Engineer: The target is an HTH arsR-type domain-containing protein from Corynebacterium: MTTVQLAFNNSAAASVIAALDSPLRISIITRLAERDHYVHELVKATGKSQPLISQHLRVLKQAGIVSSERNGREVTYSLVAPEVLTLLEDAAKIAS

The starting antibody Fv, with its heavy chain (HC) and light chain (LC) each numbered sequentially, is: VH: QVQLVQSGAEVKKPGSSVKVSCKASGGTFTRYDMHWVRQAPGQGLEWIGMIDPEVGRTNYNQKFKGRATITADKSTSTAYMELSSLRSEDTAVYYCARYVAISPSYSWYWGQGTLVTVSS VL: QIQLTQSPSSLSASVGDRVTITCSASSSVGSIYWYQQKPGKAPKAWIYLTSRLQSGVPSRFSGSGSGTDYTLTISSLQPEDFATYYCQQMYYGRLTFGGGTKVEIK

In silico complex, binder last:
């Protein structure tokens, strides 16, 4: 009986987990969960450089967790995979 | 802790405007978007739009574009929704709401609602 | 814009019955929020992130789903569960609500 072949793809799951393996990226995700941000707002909120924030946003975007949209001269970032918040909630519970 | 307190009920004539206020407390006013949602009698929930009070960015449901104006006043921690060219079908309870992500839980907080009645 | 379709629009059930409400999205969403609303009251946050119960919500409630298809289940309906239930999503800062499901006790 071929029932349940795979519950999930190990490589895809590892890719998402790798994107979450950063306290800075977790803080970016939490902020985007509350509202969309321009890059400069994330720079201000985190106190990190714009190149570093842009690099982390690219990692999150490549993992499918965030997306960007041009809004005039600014680029707005949004959380588009809110299911990662359940992963973060569970991880926090395990660590406690 | 997060609290949203709205202005009182209003009775308006067709063709006029209404401006509903929503005062926030129990958190940093500019950290979260403020959303406006309405519910006509016996009907479902309908999103009107939102404002990011830090930068003033707004988004509107296309249905209300041109009639709804959402603003925020940082100094009083108050958001406003103004709806113009009122019609009888605009009779509804108007709510403000915000999404607050306080680890490990996330929650939507709602104001108590403001009844706006449009009648001749 | 993403549309959410709730089914059924209303139902009647007896105390103790298992009740299931569905919420279907016009395109894939990552998570759904559920609200309970009683007449004359503002909606109350009930389930967040598809399956997580808000504080104080009885354990007979559960949520599940992914992609476009989501459910709220009441395992054993109680008289205080008489209410209208709404699903909601947020995408790019824009909210969409389902049409609601009115649950009545026979």
């Amino acid at each position: 009986m071929t029932t349940v072949q795979l519950a999930f793809n190990n490589s895809a799951a590892a890719s998402v987990i790798a994107a979450l393996d950063s306290p800075l990226r977790i803080s970016i995700i939490t902020r985007l969960a509350e509202r969309d941000h321009y890059v400069h707002e994330l720079v201000k909120a985190t106190g990190k450089s714009q190149p570093l924030i842009s690099q982390h946003l690219r990692v999150l975007k490549q993992a499918g967790i965030v997306s960007s949209e041009r809004n005039g001269r600014e680029v707005t970032y949004s959380l588009v995979a809110p299911e990662v918040l359940t992963l973060l909630e569970d991880a926090a519970k395990i660590a406690s | 802790q997060v609290q949203l307190v709205q202005s009182g009920a209003e009775v308006k004539k067709p063709g006029s405007s209404v401006k509903v206020s929503c005062k926030a407390s129990g958190g940093t006013f500019t950290r979260y978007d403020m959303h406006w949602v309405r519910q006509a009698p016996g009907q479902g929930l309908e999103w009107i739009g939102m404002i990011d009070p830090e930068v003033g960015r707004t988004n509107y449901n296309q249905k209300f574009k041109g009639r709804a104006t959402i603003t925020a006043d940082k100094s009083t921690s108050t958001a406003y929704m103004e709806l113009s060219s009122l019609r009888s079908e605009d009779t509804a309870v108007y709510y403000c709401a915000r999404y607050v992500a306080i680890s490990p839980s996330y929650s939507w907080y709602w104001g108590q609602g403001t009844l706006v009645t449009v009648s001749s | 814009q993403i549309q959410l379709t709730q089914s059924p629009s209303s139902l009647s059930a007896s105390v103790g019955d298992r009740v299931t409400i569905t919420c279907s999205a016009s395109s894939s969403v990552g998570s759904i929020y559920w609200y309970q609303q009683k007449p004359g009251k503002a909606p109350k946050a009930w389930i967040y992130l598809t399956s997580r119960l808000q504080s104080g919500v009885p354990s007979r409630f559960s949520g599940s789903g992914s992609g476009t298809d989501y459910t709220l289940t009441i395992s054993s309906l109680q008289p205080e569960d008489f209410a209208t239930y709404y699903c909601q999503q947020m995408y790019y800062g824009r909210l969409t609500f389902g049409g609601g499901t009115k649950v009545e006790i026979k």

Analyst: All structures and binding effects here are predictions, not measurements.

Engineer: Judge the HC R31→D + LC R52→K design: does binding to the target drop?

Analyst: Yes, predicted binding drops. HC R31 forms a salt bridge with target E34, and LC R52 with target E89 and D90. Aspartate may repel E34, and lysine may span the acidic pair less well, but the new pose is uncertain.

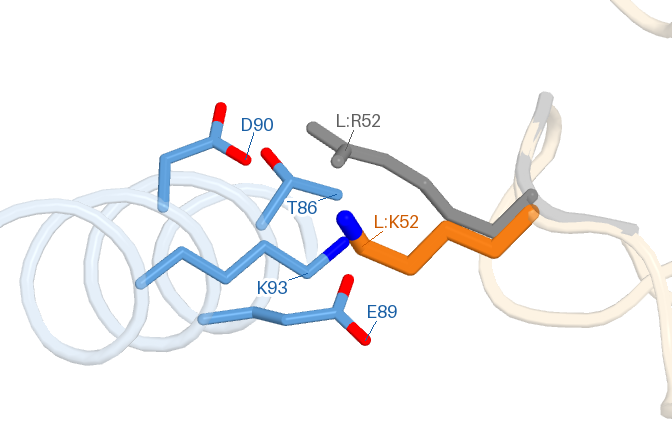
LC R52→K is overlaid on the earlier pose, with the old side chain gray, the new one orange, and target T86, E89, D90 and K93 blue. Dashes in these pictures mark polar contacts in a single prediction; some don't hold up in repeat predictions, and the text doesn't count them.

Engineer: Is HC R31→S + HC A101→T likely to make the binder stickier?

Analyst: No, likely less sticky. Both original residues contact target E34. The new contacts are unclear, but serine cannot keep the salt bridge, and threonine may crowd the spot.

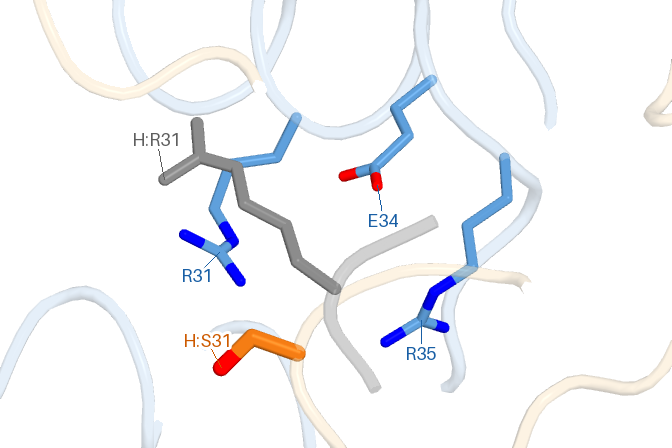
HC R31→S is shown with target R31, E34 and R35.

Engineer: Is HC E54→R expected to increase affinity?

Analyst: No, a decrease is expected. The glutamate pairs with target K44, so arginine plausibly brings repulsion, though there is no reliable pose to confirm it.

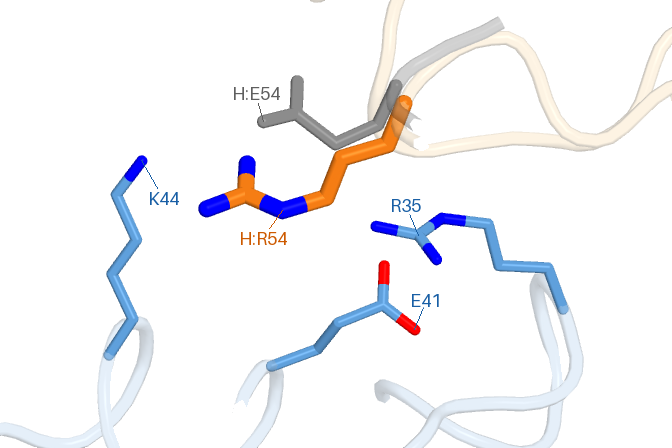
HC E54→R is overlaid on the earlier pose near target R35, E41 and K44.

Engineer: Can I order HC Y99→V + LC G30→I without worrying about losing binding?

Analyst: No, predicted binding falls. HC Y99 rests against target A33, while LC G30 only grazes target P82 and E83. Valine may leave a gap, or isoleucine may not fit; the variant cannot be placed with confidence.

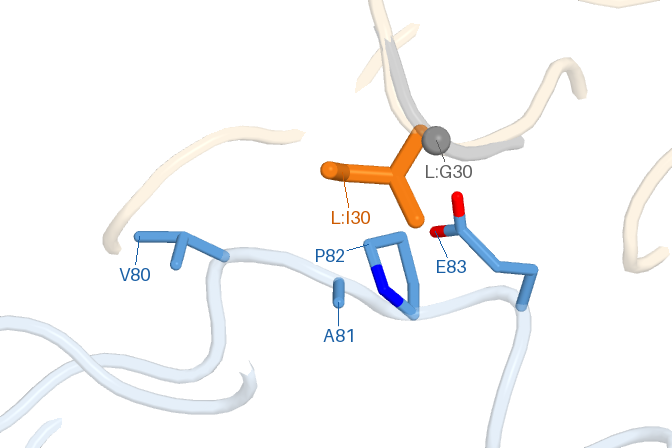
LC G30→I is overlaid on the earlier pose near target P82 and E83.

Engineer: Judge LC L49→H + LC R52→H: does binding drop?

Analyst: Yes, it is predicted to drop. LC L49 lies against target L85 and T86, beside the acids held by LC R52. The new arrangement is unresolved, but a mostly neutral histidine probably replaces the arginine's salt bridges poorly.

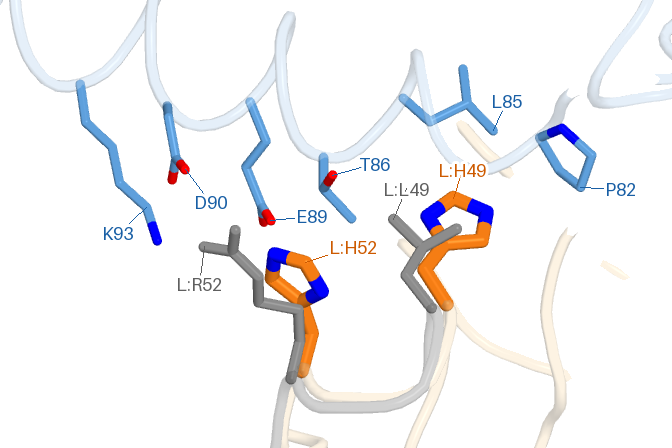
LC L49→H + LC R52→H is overlaid on the earlier pose near target L85, T86, E89 and D90.

Engineer: Is HC S105→W + LC Y48→N likely to make it stickier?

Analyst: No, it is predicted to be less sticky. HC S105 has no stable contact, whereas framework residue LC Y48 touches and hydrogen-bonds to target E89. Asparagine may fall short, or tryptophan may clash; no dependable pose settles which.

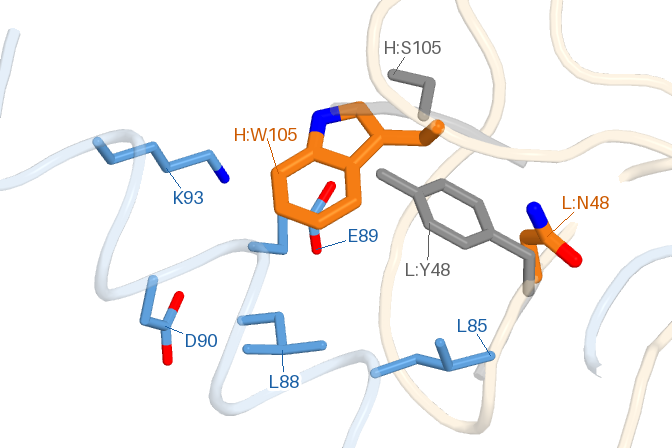
HC S105→W + LC Y48→N is overlaid on the earlier pose near target L85, E89 and K93.

Engineer: Is HC R57→E expected to raise affinity?

Analyst: No, a decrease is expected. This CDR-H2 arginine pairs with target E41 and hydrogen-bonds to target Y38 and the D36 backbone. Glutamate's placement is uncertain, but those nearby acids would probably repel it.

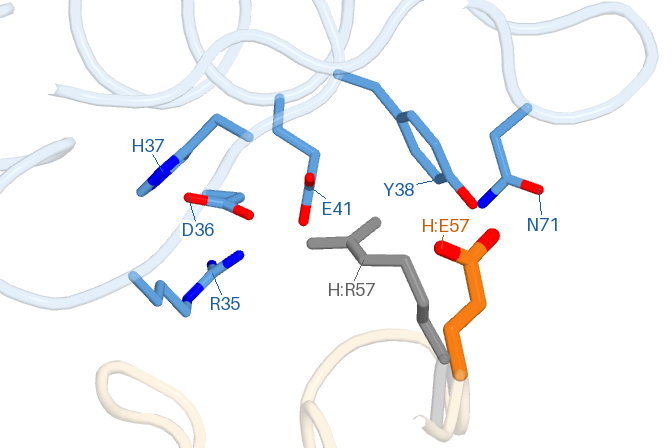
HC R57→E is overlaid on the earlier pose near target D36, Y38 and E41.

Engineer: Can I order LC S31→M without risking binding?

Analyst: Yes, predicted binding improves greatly, making this the best design so far. Both side chains contact target P82 from CDR-L1, but the longer, nonpolar methionine may cover the proline better. Heavy-chain contacts also shift: HC D33 gains a backbone hydrogen bond to target E34, while HC Y32 loses its contact there.

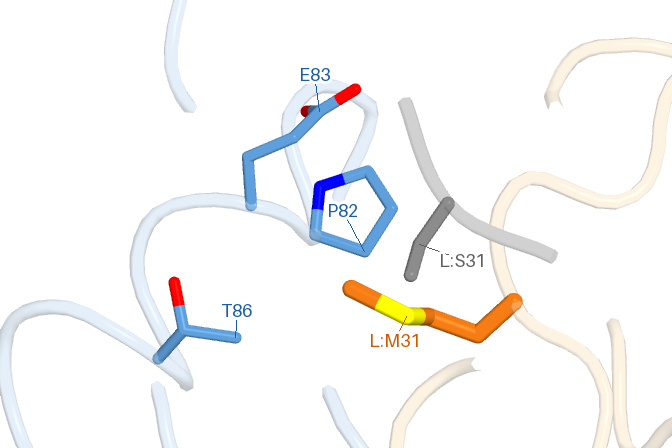
LC S31→M is shown with target P82, E83 and T86.

Engineer: Keeping LC M31, judge HC S105→H + LC Y92→N: does binding drop?

Analyst: No, predicted binding holds about steady. HC H105 hydrogen-bonds to target E89, which serine only brushes. LC N92 keeps tyrosine's current contact with target D36 and adds a hydrogen bond to its backbone. These bonds may merely repay the cost of displacing water. Neither mutation is kept.

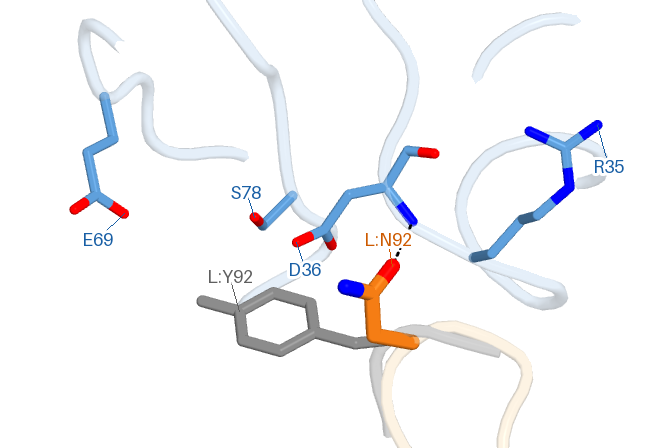
LC Y92→N is shown with target R35, D36 and S78.

Engineer: Is HC E54→L + LC L49→H likely to make it stickier?

Analyst: Yes, it is predicted to be stickier, and becomes the best design so far. HC 54 trades a salt bridge, by now with target R31, for packing against target K44 and A45. Leucine may suit the lysine's hydrocarbon stem and the alanine's methyl group. LC H49 keeps target L85, loses T86 and hydrogen-bonds to E89. Either mutation could supply the gain.

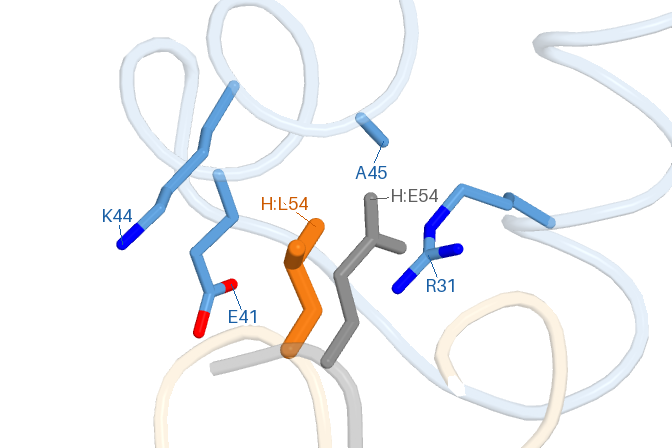
HC E54→L is shown with target R31, K44 and A45.

Engineer: On that design, is HC D33→L + LC H49→Y expected to increase affinity?

Analyst: Yes, an increase is expected, and both join the best design so far. HC L33 gives up a salt bridge to target R35 but removes a negative charge beside target E34, while still packing against both and keeping its backbone hydrogen bond. LC Y49 exchanges the bond to target E89 for renewed contact with T86, alongside L85. Both sites may favor packing over polar pairing, though their effects are not separated.

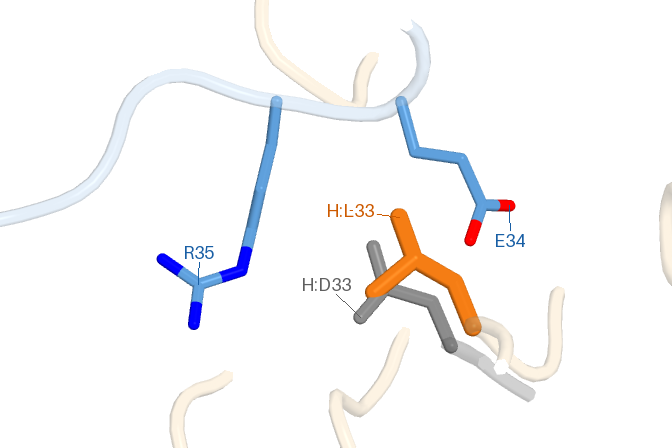
HC D33→L is shown with target E34 and R35.

Engineer: Can I order LC Y48→H + LC G93→Q without losing binding?

Analyst: No, binding is predicted to drop. LC H48 preserves tyrosine's contacts with target E89. LC Q93 reaches target D36 but loses glycine's backbone-to-backbone hydrogen bond with target E34. That loss may matter, although several heavy-chain contacts change too.

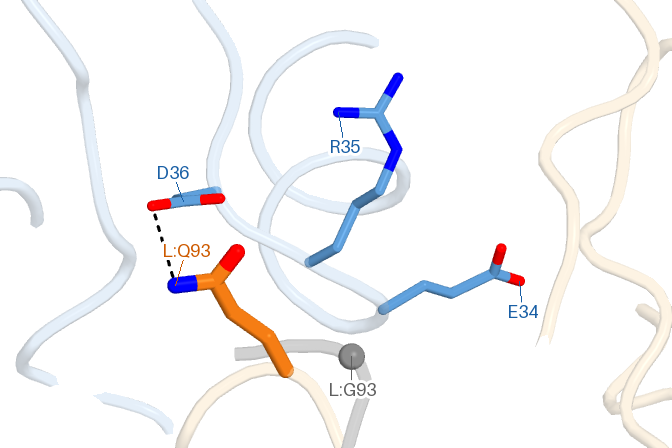
LC G93→Q is shown with target E34, R35 and D36.

Engineer: Judge LC Y92→E + LC G93→S: does binding drop?

Analyst: Yes, modelled binding drops. LC Y92 lies against target D36 and S78 and hydrogen-bonds to the latter, while glutamate finds no lasting partner, perhaps repelled by D36. LC S93 touches target R35, but the backbone bond to target E34 again disappears.

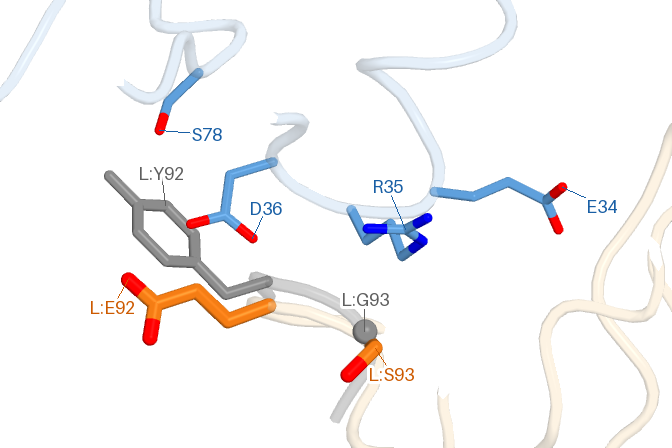
LC Y92→E + LC G93→S is shown with target E34, R35, D36 and S78.

Engineer: Is HC D52→W likely to make it stickier?

Analyst: No, it is predicted to be far less sticky. The aspartate forms salt bridges with target R31 and R35. With tryptophan, the antibody adopts a different pose, putting this residue against target P82 and T86. That suggests the small acid anchors the original orientation.

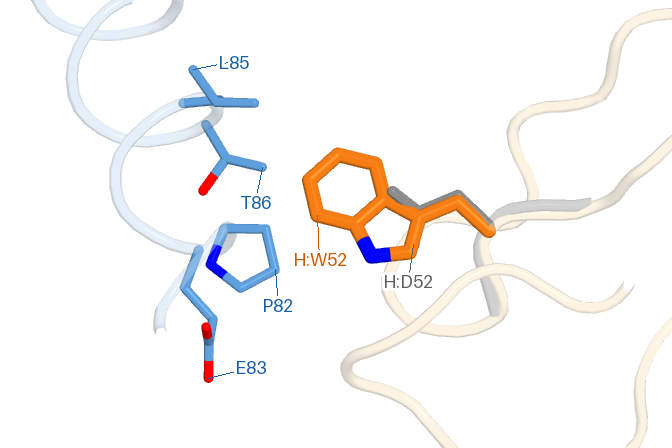
HC D52→W is shown near target P82 and T86, with the old binder overlaid on the new pose.

Engineer: Is HC R57→F + LC R52→H expected to raise affinity?

Analyst: No, a decrease is expected. HC F57 still touches target R35 but loses salt bridges to target D36 and E41. LC H52 offers a hydrogen bond to target E89 in place of bridges to E89 and D90. Either lost charge could be responsible.

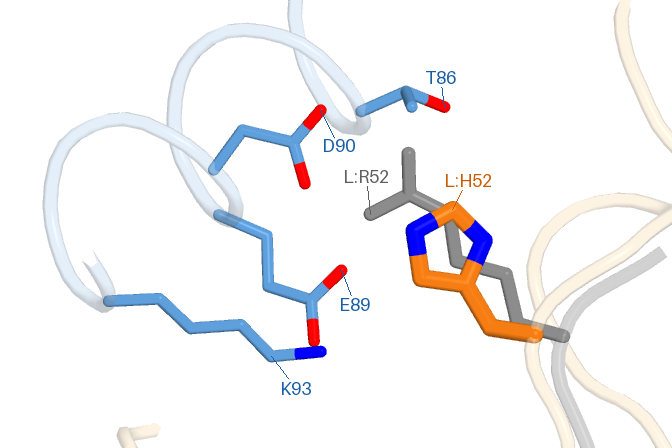
LC R52→H is shown with target T86, E89, D90 and K93.

Engineer: Can I order HC V55→Y + HC R57→Y without worrying about binding?

Analyst: No, predicted binding falls sharply. HC Y55 keeps valine's contact with target E41, bonds to its backbone and reaches target K44. HC Y57 retains only target R35, losing the arginine's salt bridges. HC D52 also loses target R31, and HC L54 loses target K44, so the rings may disturb CDR-H2 as a whole.

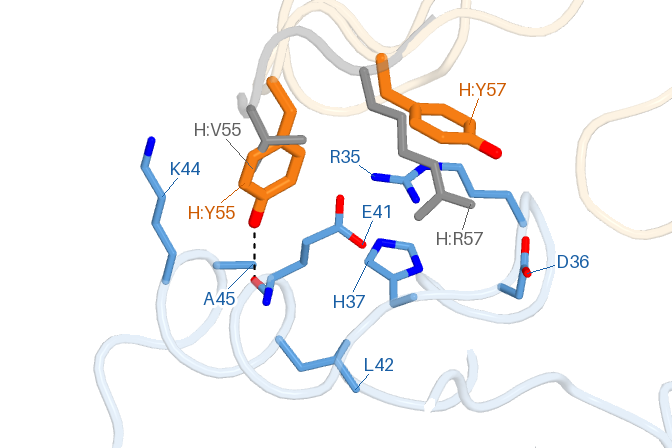
HC V55→Y + HC R57→Y is shown with target R35, D36, E41 and K44.

Engineer: Which design ranks highest overall?

Analyst: Relative to the start, it is HC D33→L + HC E54→L + LC S31→M + LC L49→Y, with far better predicted binding and a confidently modelled interface: VH: QVQLVQSGAEVKKPGSSVKVSCKASGGTFTRYLMHWVRQAPGQGLEWIGMIDPLVGRTNYNQKFKGRATITADKSTSTAYMELSSLRSEDTAVYYCARYVAISPSYSWYWGQGTLVTVSS VL: QIQLTQSPSSLSASVGDRVTITCSASSSVGMIYWYQQKPGKAPKAWIYYTSRLQSGVPSRFSGSGSGTDYTLTISSLQPEDFATYYCQQMYYGRLTFGGGTKVEIK

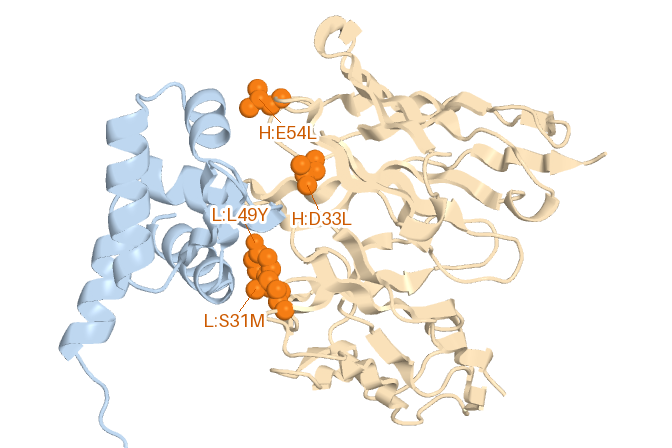
The final complex shows the target in pale blue, the binder in pale orange and side chains that differ from the start as orange spheres.

Engineer: What does this target want from a binder?

Analyst: The predictions favor complementary charges at key sites: aspartate at HC 52 for target R31 and R35, arginine at HC 57 for target D36 and E41, and arginine at LC 52 for target E89 and D90.

Around these, they favor nonpolar packing. The clearest case is LC M31, which ends up against target P82 and L85. Paired mutations also support HC L33 against target E34 and R35, HC L54 against target K44 and A45, and LC Y49 against target L85 and T86. They likewise suggest keeping LC Y48 for target E89, LC Y92 for target D36 and S78, and LC G93 for its backbone bond to target E34.

The predictions disfavor tryptophan at HC 52, arginine at HC 54 and glutamate at HC 57. Aromatic rings at HC 57 and replacements for LC R52 also look best avoided, though that evidence comes only from paired mutations.